Interviewer: What is the target?

Designer: A bacterial Dam-replacing domain protein, possibly just one domain of it. The binder is a 94-residue minibinder. Every structure and binding effect here is a computed estimate, and none is measured.

Interviewer: The target sequence is: MLACEKTGRDSPSLRGWTVDVLNAVRRLGKSRFSLQELYESEEDLKALHPQNQNVRAKIRQQLQILRDLGLLDFISPGEYSVRN

The starting binder is: SLAKVASLLDQIQNLLAQVAAAPIEDVQSINEKVLDKVEELDEQETSPIFVGKYQKAIDSLKEILKKKPNLSSLPKEEIEYAIAIHEKLKAKAQ

Where do they meet?

Designer: The target offers L35, Q36, Y39, R56, A57, R60, Q61, Q64 and R67 in helices, F74 in a strand, and N54, P77 and G78 in loops. The binder faces them with its second and fourth helices.

Interviewer: Does the binder's L35N variant bind more tightly or more loosely than the starting design?

Designer: Much more loosely, by prediction. The binder's L35, in helix 2, rests against the target's R60, and with asparagine no reliable binding arrangement emerges. Arginine has a hydrocarbon stretch beneath its charged tip, which leucine probably covers better than a small polar amide can.

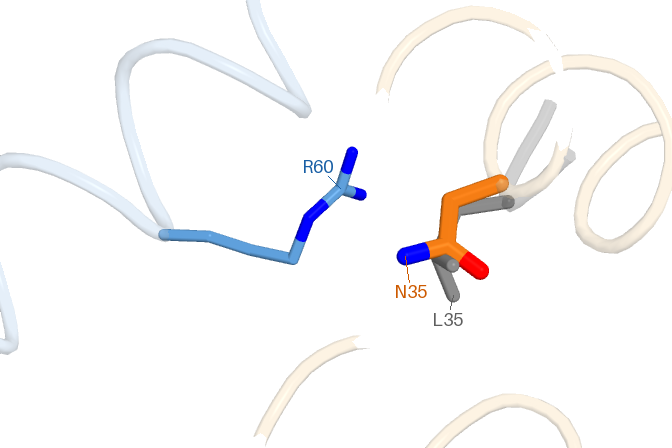
L35N beside the target's R60, with the old side chain gray, the new one orange and target residues blue, as in all the close-ups. Here and below, any dashes link polar atoms that lie close in one sampled model; some don't hold up in repeat predictions, and the text doesn't count them.

Interviewer: Does Y81Q strengthen the binder's hold?

Designer: No, predicted binding gets far weaker. The binder's Y81, in helix 4, lies against the target's L35, P77 and G78. Glutamine lacks a broad ring to cover that largely nonpolar patch, which may be why the variant's placement becomes uncertain.

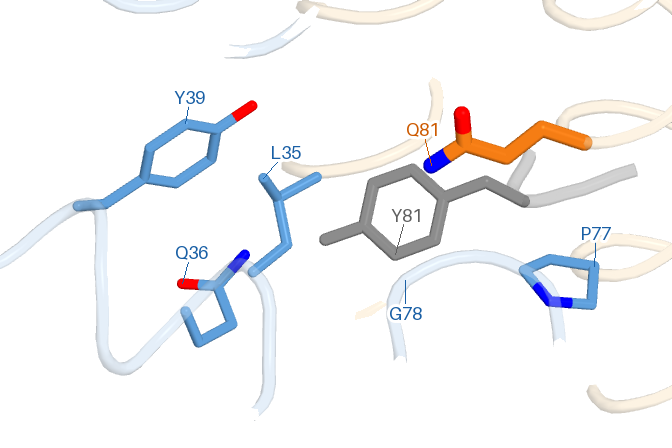
Y81Q with the target's L35, Q36, Y39, P77 and G78.

Interviewer: Tell me plainly whether Y81L helps or harms.

Designer: It harms predicted binding greatly. The binder sits differently, and its L81 makes no lasting contact with the target. Being nonpolar is apparently not enough here, so tyrosine's reach, flat shape or hydroxyl may matter.

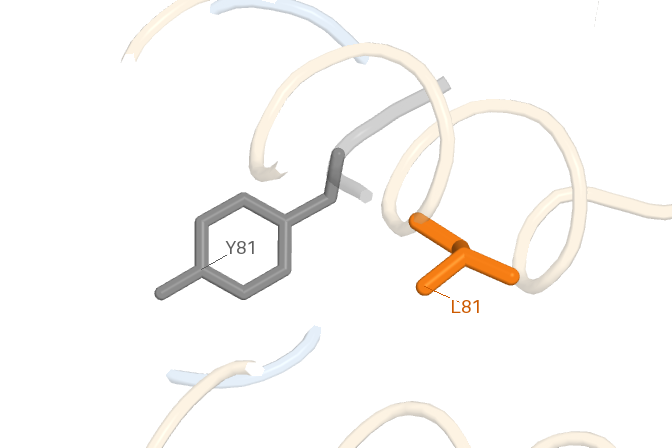
Y81L, with the old binder overlaid on the new pose and no target residue near enough to draw.

Interviewer: Predict the consequence of E39D with S73D.

Designer: Probably stronger engagement. In helix 2, the binder's E39 touches and hydrogen bonds to the target's Y39, and forms salt bridges with R56 and R60. The shorter D39 keeps only the R56 bridge and adds a hydrogen bond to the target's Q36. In helix 4, the binder's S73 hydrogen bonds to the target's Q64 and R67, whereas D73 forms a salt bridge with R67.

Added negative charge plausibly suits this arginine-rich site, but neither substitution can be credited separately. Both carry forward in the best design so far.

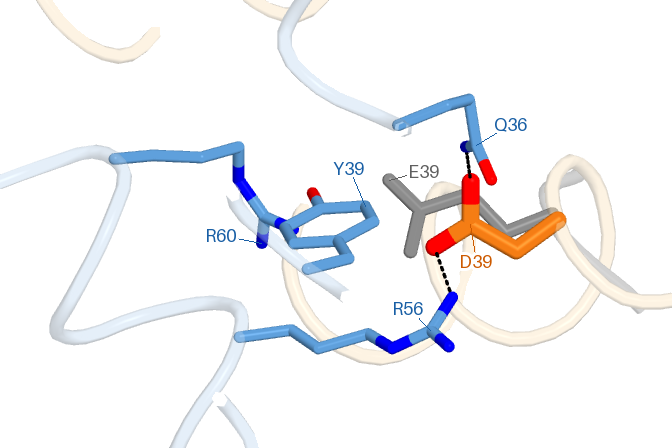
E39D with the target's Q36, Y39, R56 and R60.

Interviewer: Is V5P tighter or looser than the best design so far?

Designer: Tighter, in the prediction, so it stays. The binder's position 5 is in helix 1, and neither valine nor proline there holds a contact with the target. Elsewhere, the binder's E77 loses its hydrogen bond to the target's Q64. The contacts don't explain the gain.

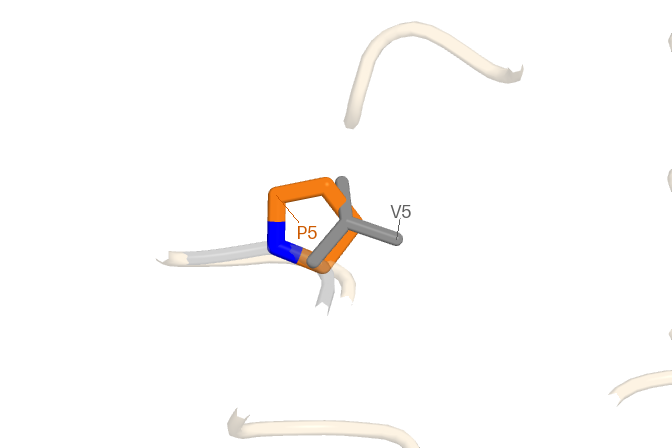
V5P, with no target residue close enough to draw.

Interviewer: Does V51I strengthen the hold?

Designer: No, predicted binding stays roughly where it is. This binder position, in helix 3, makes no persistent target contact with either residue, so one extra carbon presumably matters little. Valine remains.

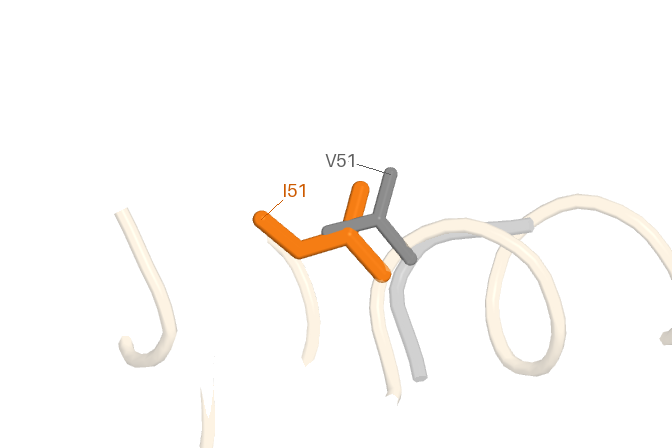
V51I, with no target residue in drawing range.

Interviewer: Do K37L, E80L and A84V together help or harm?

Designer: They help, as modelled. In helix 4, the binder's L80 lies against the target's P77, as E80 does before the substitution. The binder's A84 only grazes that proline, while V84 settles against it. Position 37, in the binder's helix 2, has no stable target contact either way. The binder's E77 also gains a hydrogen bond to the backbone of the target's G78.

Surrounding a proline ring with nonpolar side chains is a plausible benefit, though the individual contributions are unknown. All three join the best design so far.

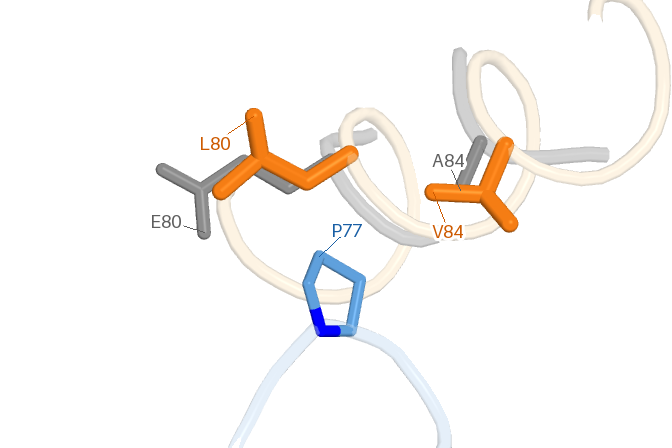
E80L and A84V with the target's P77.

Interviewer: What should E77D do to engagement?

Designer: Probably weaken it sharply. The binder's E77, in helix 4, leans on the target's F74 and hydrogen bonds to the G78 backbone. With aspartate, the complex has no dependable arrangement. The charge is unchanged, so I infer that glutamate's extra carbon provides necessary reach.

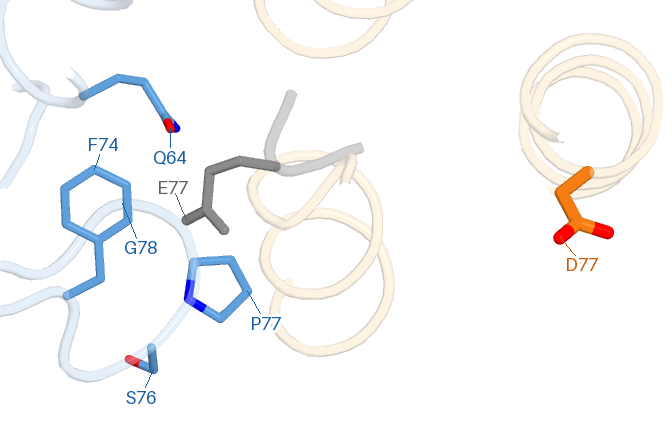
E77D overlaid on the earlier pose, with the target's Q64, F74, S76, P77 and G78.

Interviewer: Does the variant with L35R and Y81V bind more tightly or more loosely?

Designer: Far more loosely, by prediction, and its placement is unresolved. Arginine replaces the binder's leucine against the target's R60, potentially bringing like charges together. Valine replaces a ring that covers the target's L35, P77 and G78 and by now also hydrogen bonds to Q36. Either substitution could be responsible.

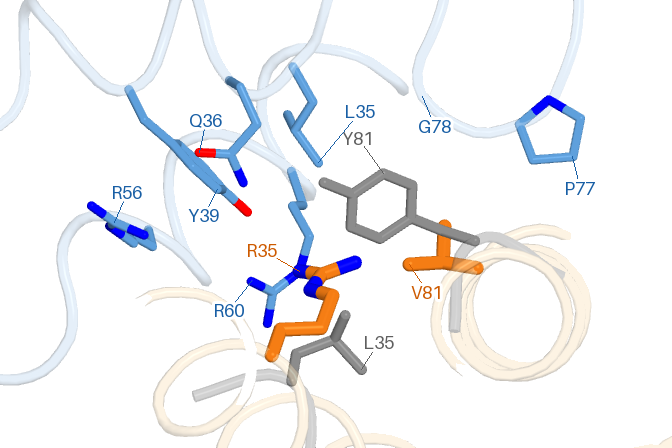
Y81V and L35R overlaid on the earlier pose, with the target's L35, Q36, Y39, R56, R60, P77 and G78.

Interviewer: Does L35A strengthen the hold?

Designer: No, computed binding gets much weaker, with no convincing fit to the target. Alanine is nonpolar and favors helices, but is probably too small to cover the target's R60 as leucine does. That suggests size matters at this binder position as well as polarity.

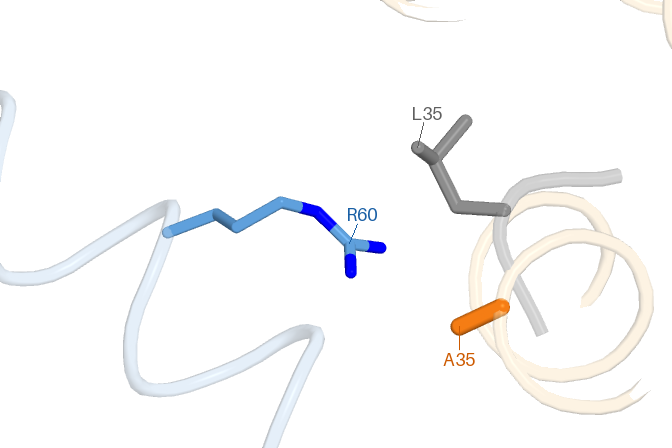
L35A overlaid on the earlier pose, with the target's R60.

Interviewer: Does pairing D36N with E77D help or harm?

Designer: It badly harms predicted binding, leaving the binder's location uncertain. The binder's D36, in helix 2, hydrogen bonds to the target's N54, which asparagine could in principle also do. But E77D alone is already very damaging, presumably by disturbing the contacts with the target's F74 and G78, so this says little about D36N.

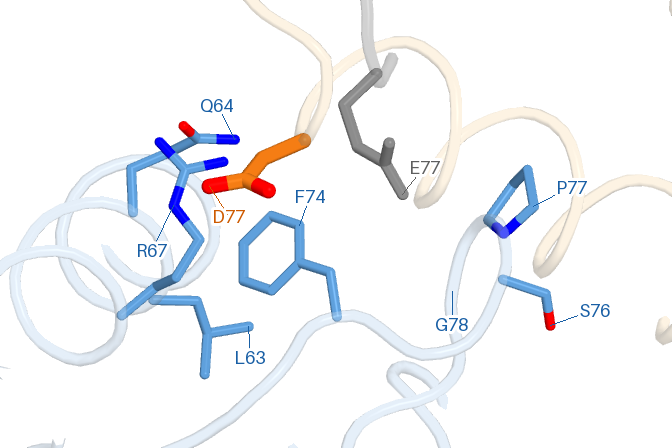
E77D overlaid on the earlier pose, with the target's L63, Q64, R67, F74, S76, P77 and G78.

Interviewer: Predict the effect of D36N, E77K and V84I.

Designer: Probably much weaker engagement, with no trustworthy model of the complex. The substitutions alter the binder's contacts with the target's N54, with F74 and G78, and with P77, respectively. Lysine cannot accept a backbone hydrogen bond as glutamate can, and it puts positive charge near the target's R67. That makes it a suspect, but it isn't isolated.

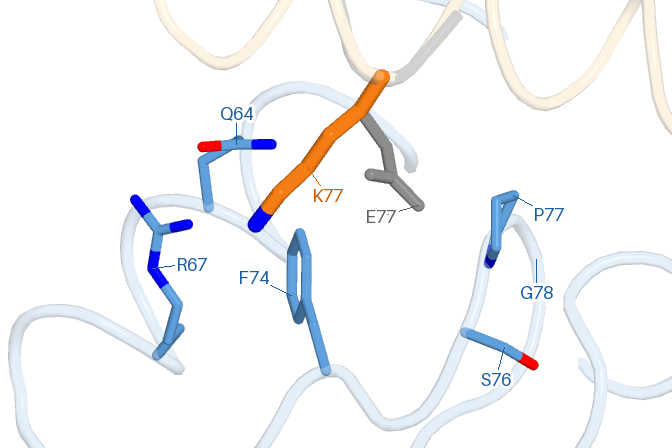
E77K overlaid on the earlier pose, with the target's Q64, R67, F74, S76, P77 and G78.

Interviewer: Is binding tighter or looser with D39Q, L74S and E78Y?

Designer: Much looser, the prediction says, and no clear docking position emerges. The binder's D39 pairs with the target's R56. In helix 4, the binder's L74 nestles among the target's R60, Q61 and Q64, while E78 lies along R60 and forms a salt bridge with it. The variant removes both acids and shrinks the leucine, so lost charge pairing and lost packing may each contribute.

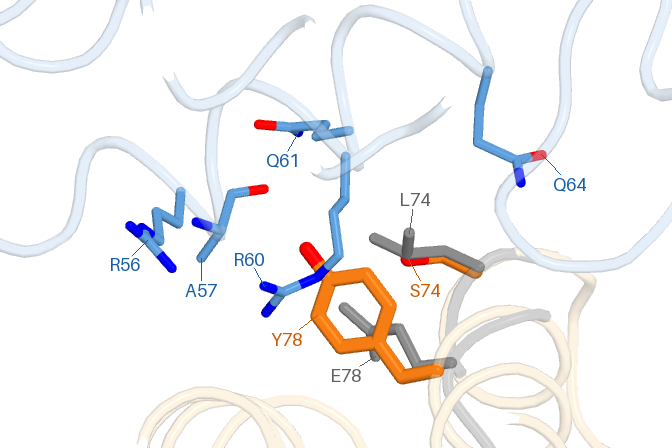
L74S and E78Y overlaid on the earlier pose, with the target's R56, A57, R60, Q61 and Q64.

Interviewer: Do D39E, E78H and L80F strengthen the hold?

Designer: No, predicted binding falls steeply, and the binder has no assured placement. Glutamate lengthens the side chain that meets the target's Q36 and R56, histidine removes an acidic partner of R60, and phenylalanine adds bulk beside P77. The starting binder docks with E39, so I suspect the other two more, without being able to separate them.

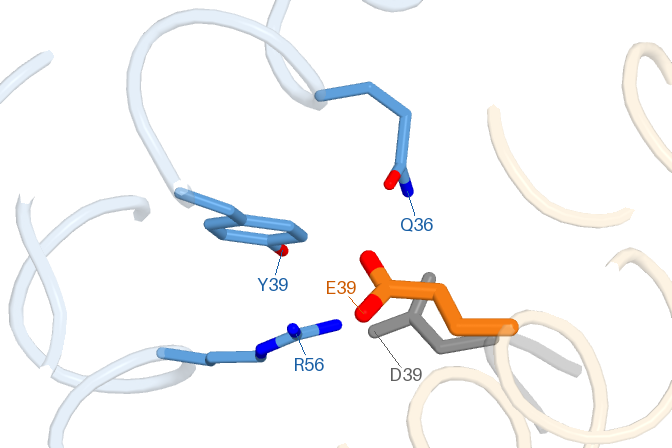
D39E overlaid on the earlier pose, with the target's Q36, Y39 and R56.

Interviewer: Does D73Y help or harm?

Designer: It harms predicted binding severely. The binder's D73 forms a salt bridge with the target's R67, and with tyrosine the fit becomes doubtful. Since the starting binder docks with neutral serine there, the ring's bulk may matter along with the lost charge.

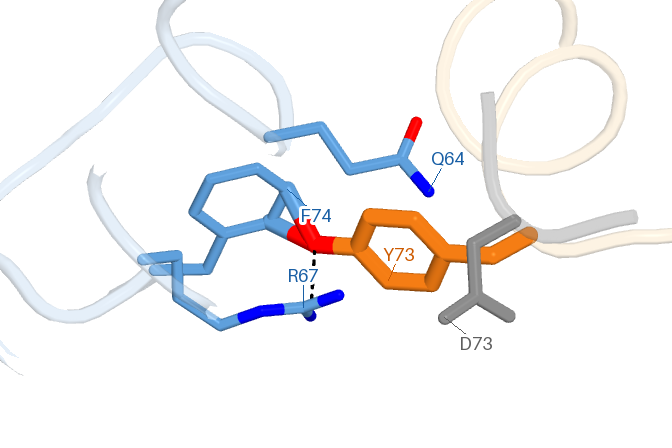
D73Y with the target's Q64, R67 and F74.

Interviewer: What do you expect from L35H?

Designer: Probably far weaker engagement. The binder's H35 still lies against the target's R60 and even adds a hydrogen bond to it, so the contacts alone don't explain the loss. Together with asparagine and alanine, it suggests that this spot favors leucine's nonpolar bulk and shape.

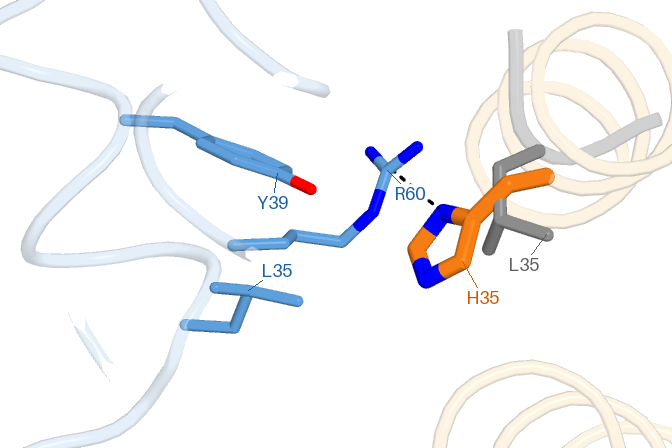
L35H with the target's L35, Y39 and R60.

Interviewer: Does the variant with D39E, L74Y and Y81F bind more tightly or more loosely?

Designer: Much more loosely, as computed, with no settled arrangement. Glutamate changes the reach toward the target's Q36 and R56, and tyrosine may crowd the space among R60, Q61 and Q64. Phenylalanine keeps a ring at the binder's position 81 but lacks the hydroxyl that presumably bonds to the target's Q36. No single substitution can be blamed.

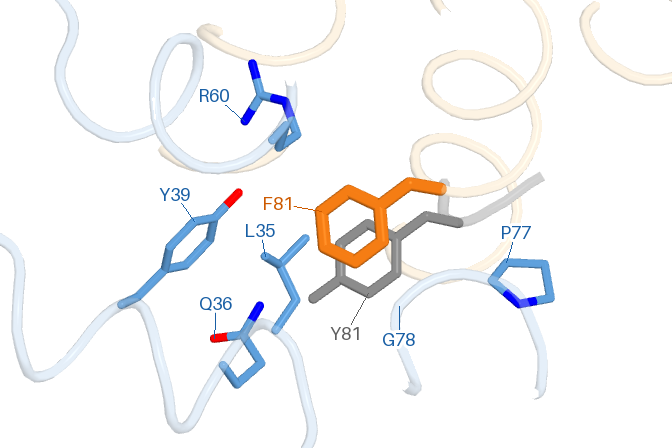
Y81F with the target's L35, Q36, Y39, R60, P77 and G78.

Interviewer: Which design is best overall?

Designer: The one carrying V5P, K37L, E39D, S73D, E80L and A84V. It is predicted to bind far better than the starting design, and its interface is modelled with confidence.

Its sequence is: SLAKPASLLDQIQNLLAQVAAAPIEDVQSINEKVLDLVDELDEQETSPIFVGKYQKAIDSLKEILKKKPNLSDLPKEEILYAIVIHEKLKAKAQ

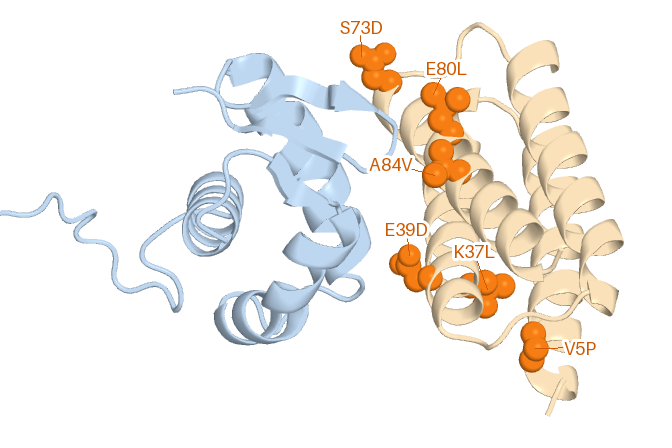
The whole final complex, with the target pale blue, the binder pale orange and side chains that differ from the start as orange spheres.

Interviewer: What does this target want from a binder?

Designer: The predictions favor acids facing its arginines, with closely fitted packing beside them. The binder's D39, E78 and D73 pair with the target's R56, R60 and R67, respectively. The binder's L35 and L74 both lie against R60, while its E32 touches the target's A57 and its D36 hydrogen bonds to N54.

Around the target's P77 loop, they favor tyrosine at binder position 81, nonpolar L80 and V84, and a glutamate at 77 long enough to meet the target's F74 and G78 backbone.

Single substitutions give the clearest evidence, for binder positions 35, 73, 77 and 81. Support for the other interface residues rests on contacts or combined changes. The predictions argue against a small or polar residue at 35, a bulky ring at 73, a shorter acid at 77, and giving up the tyrosine at 81.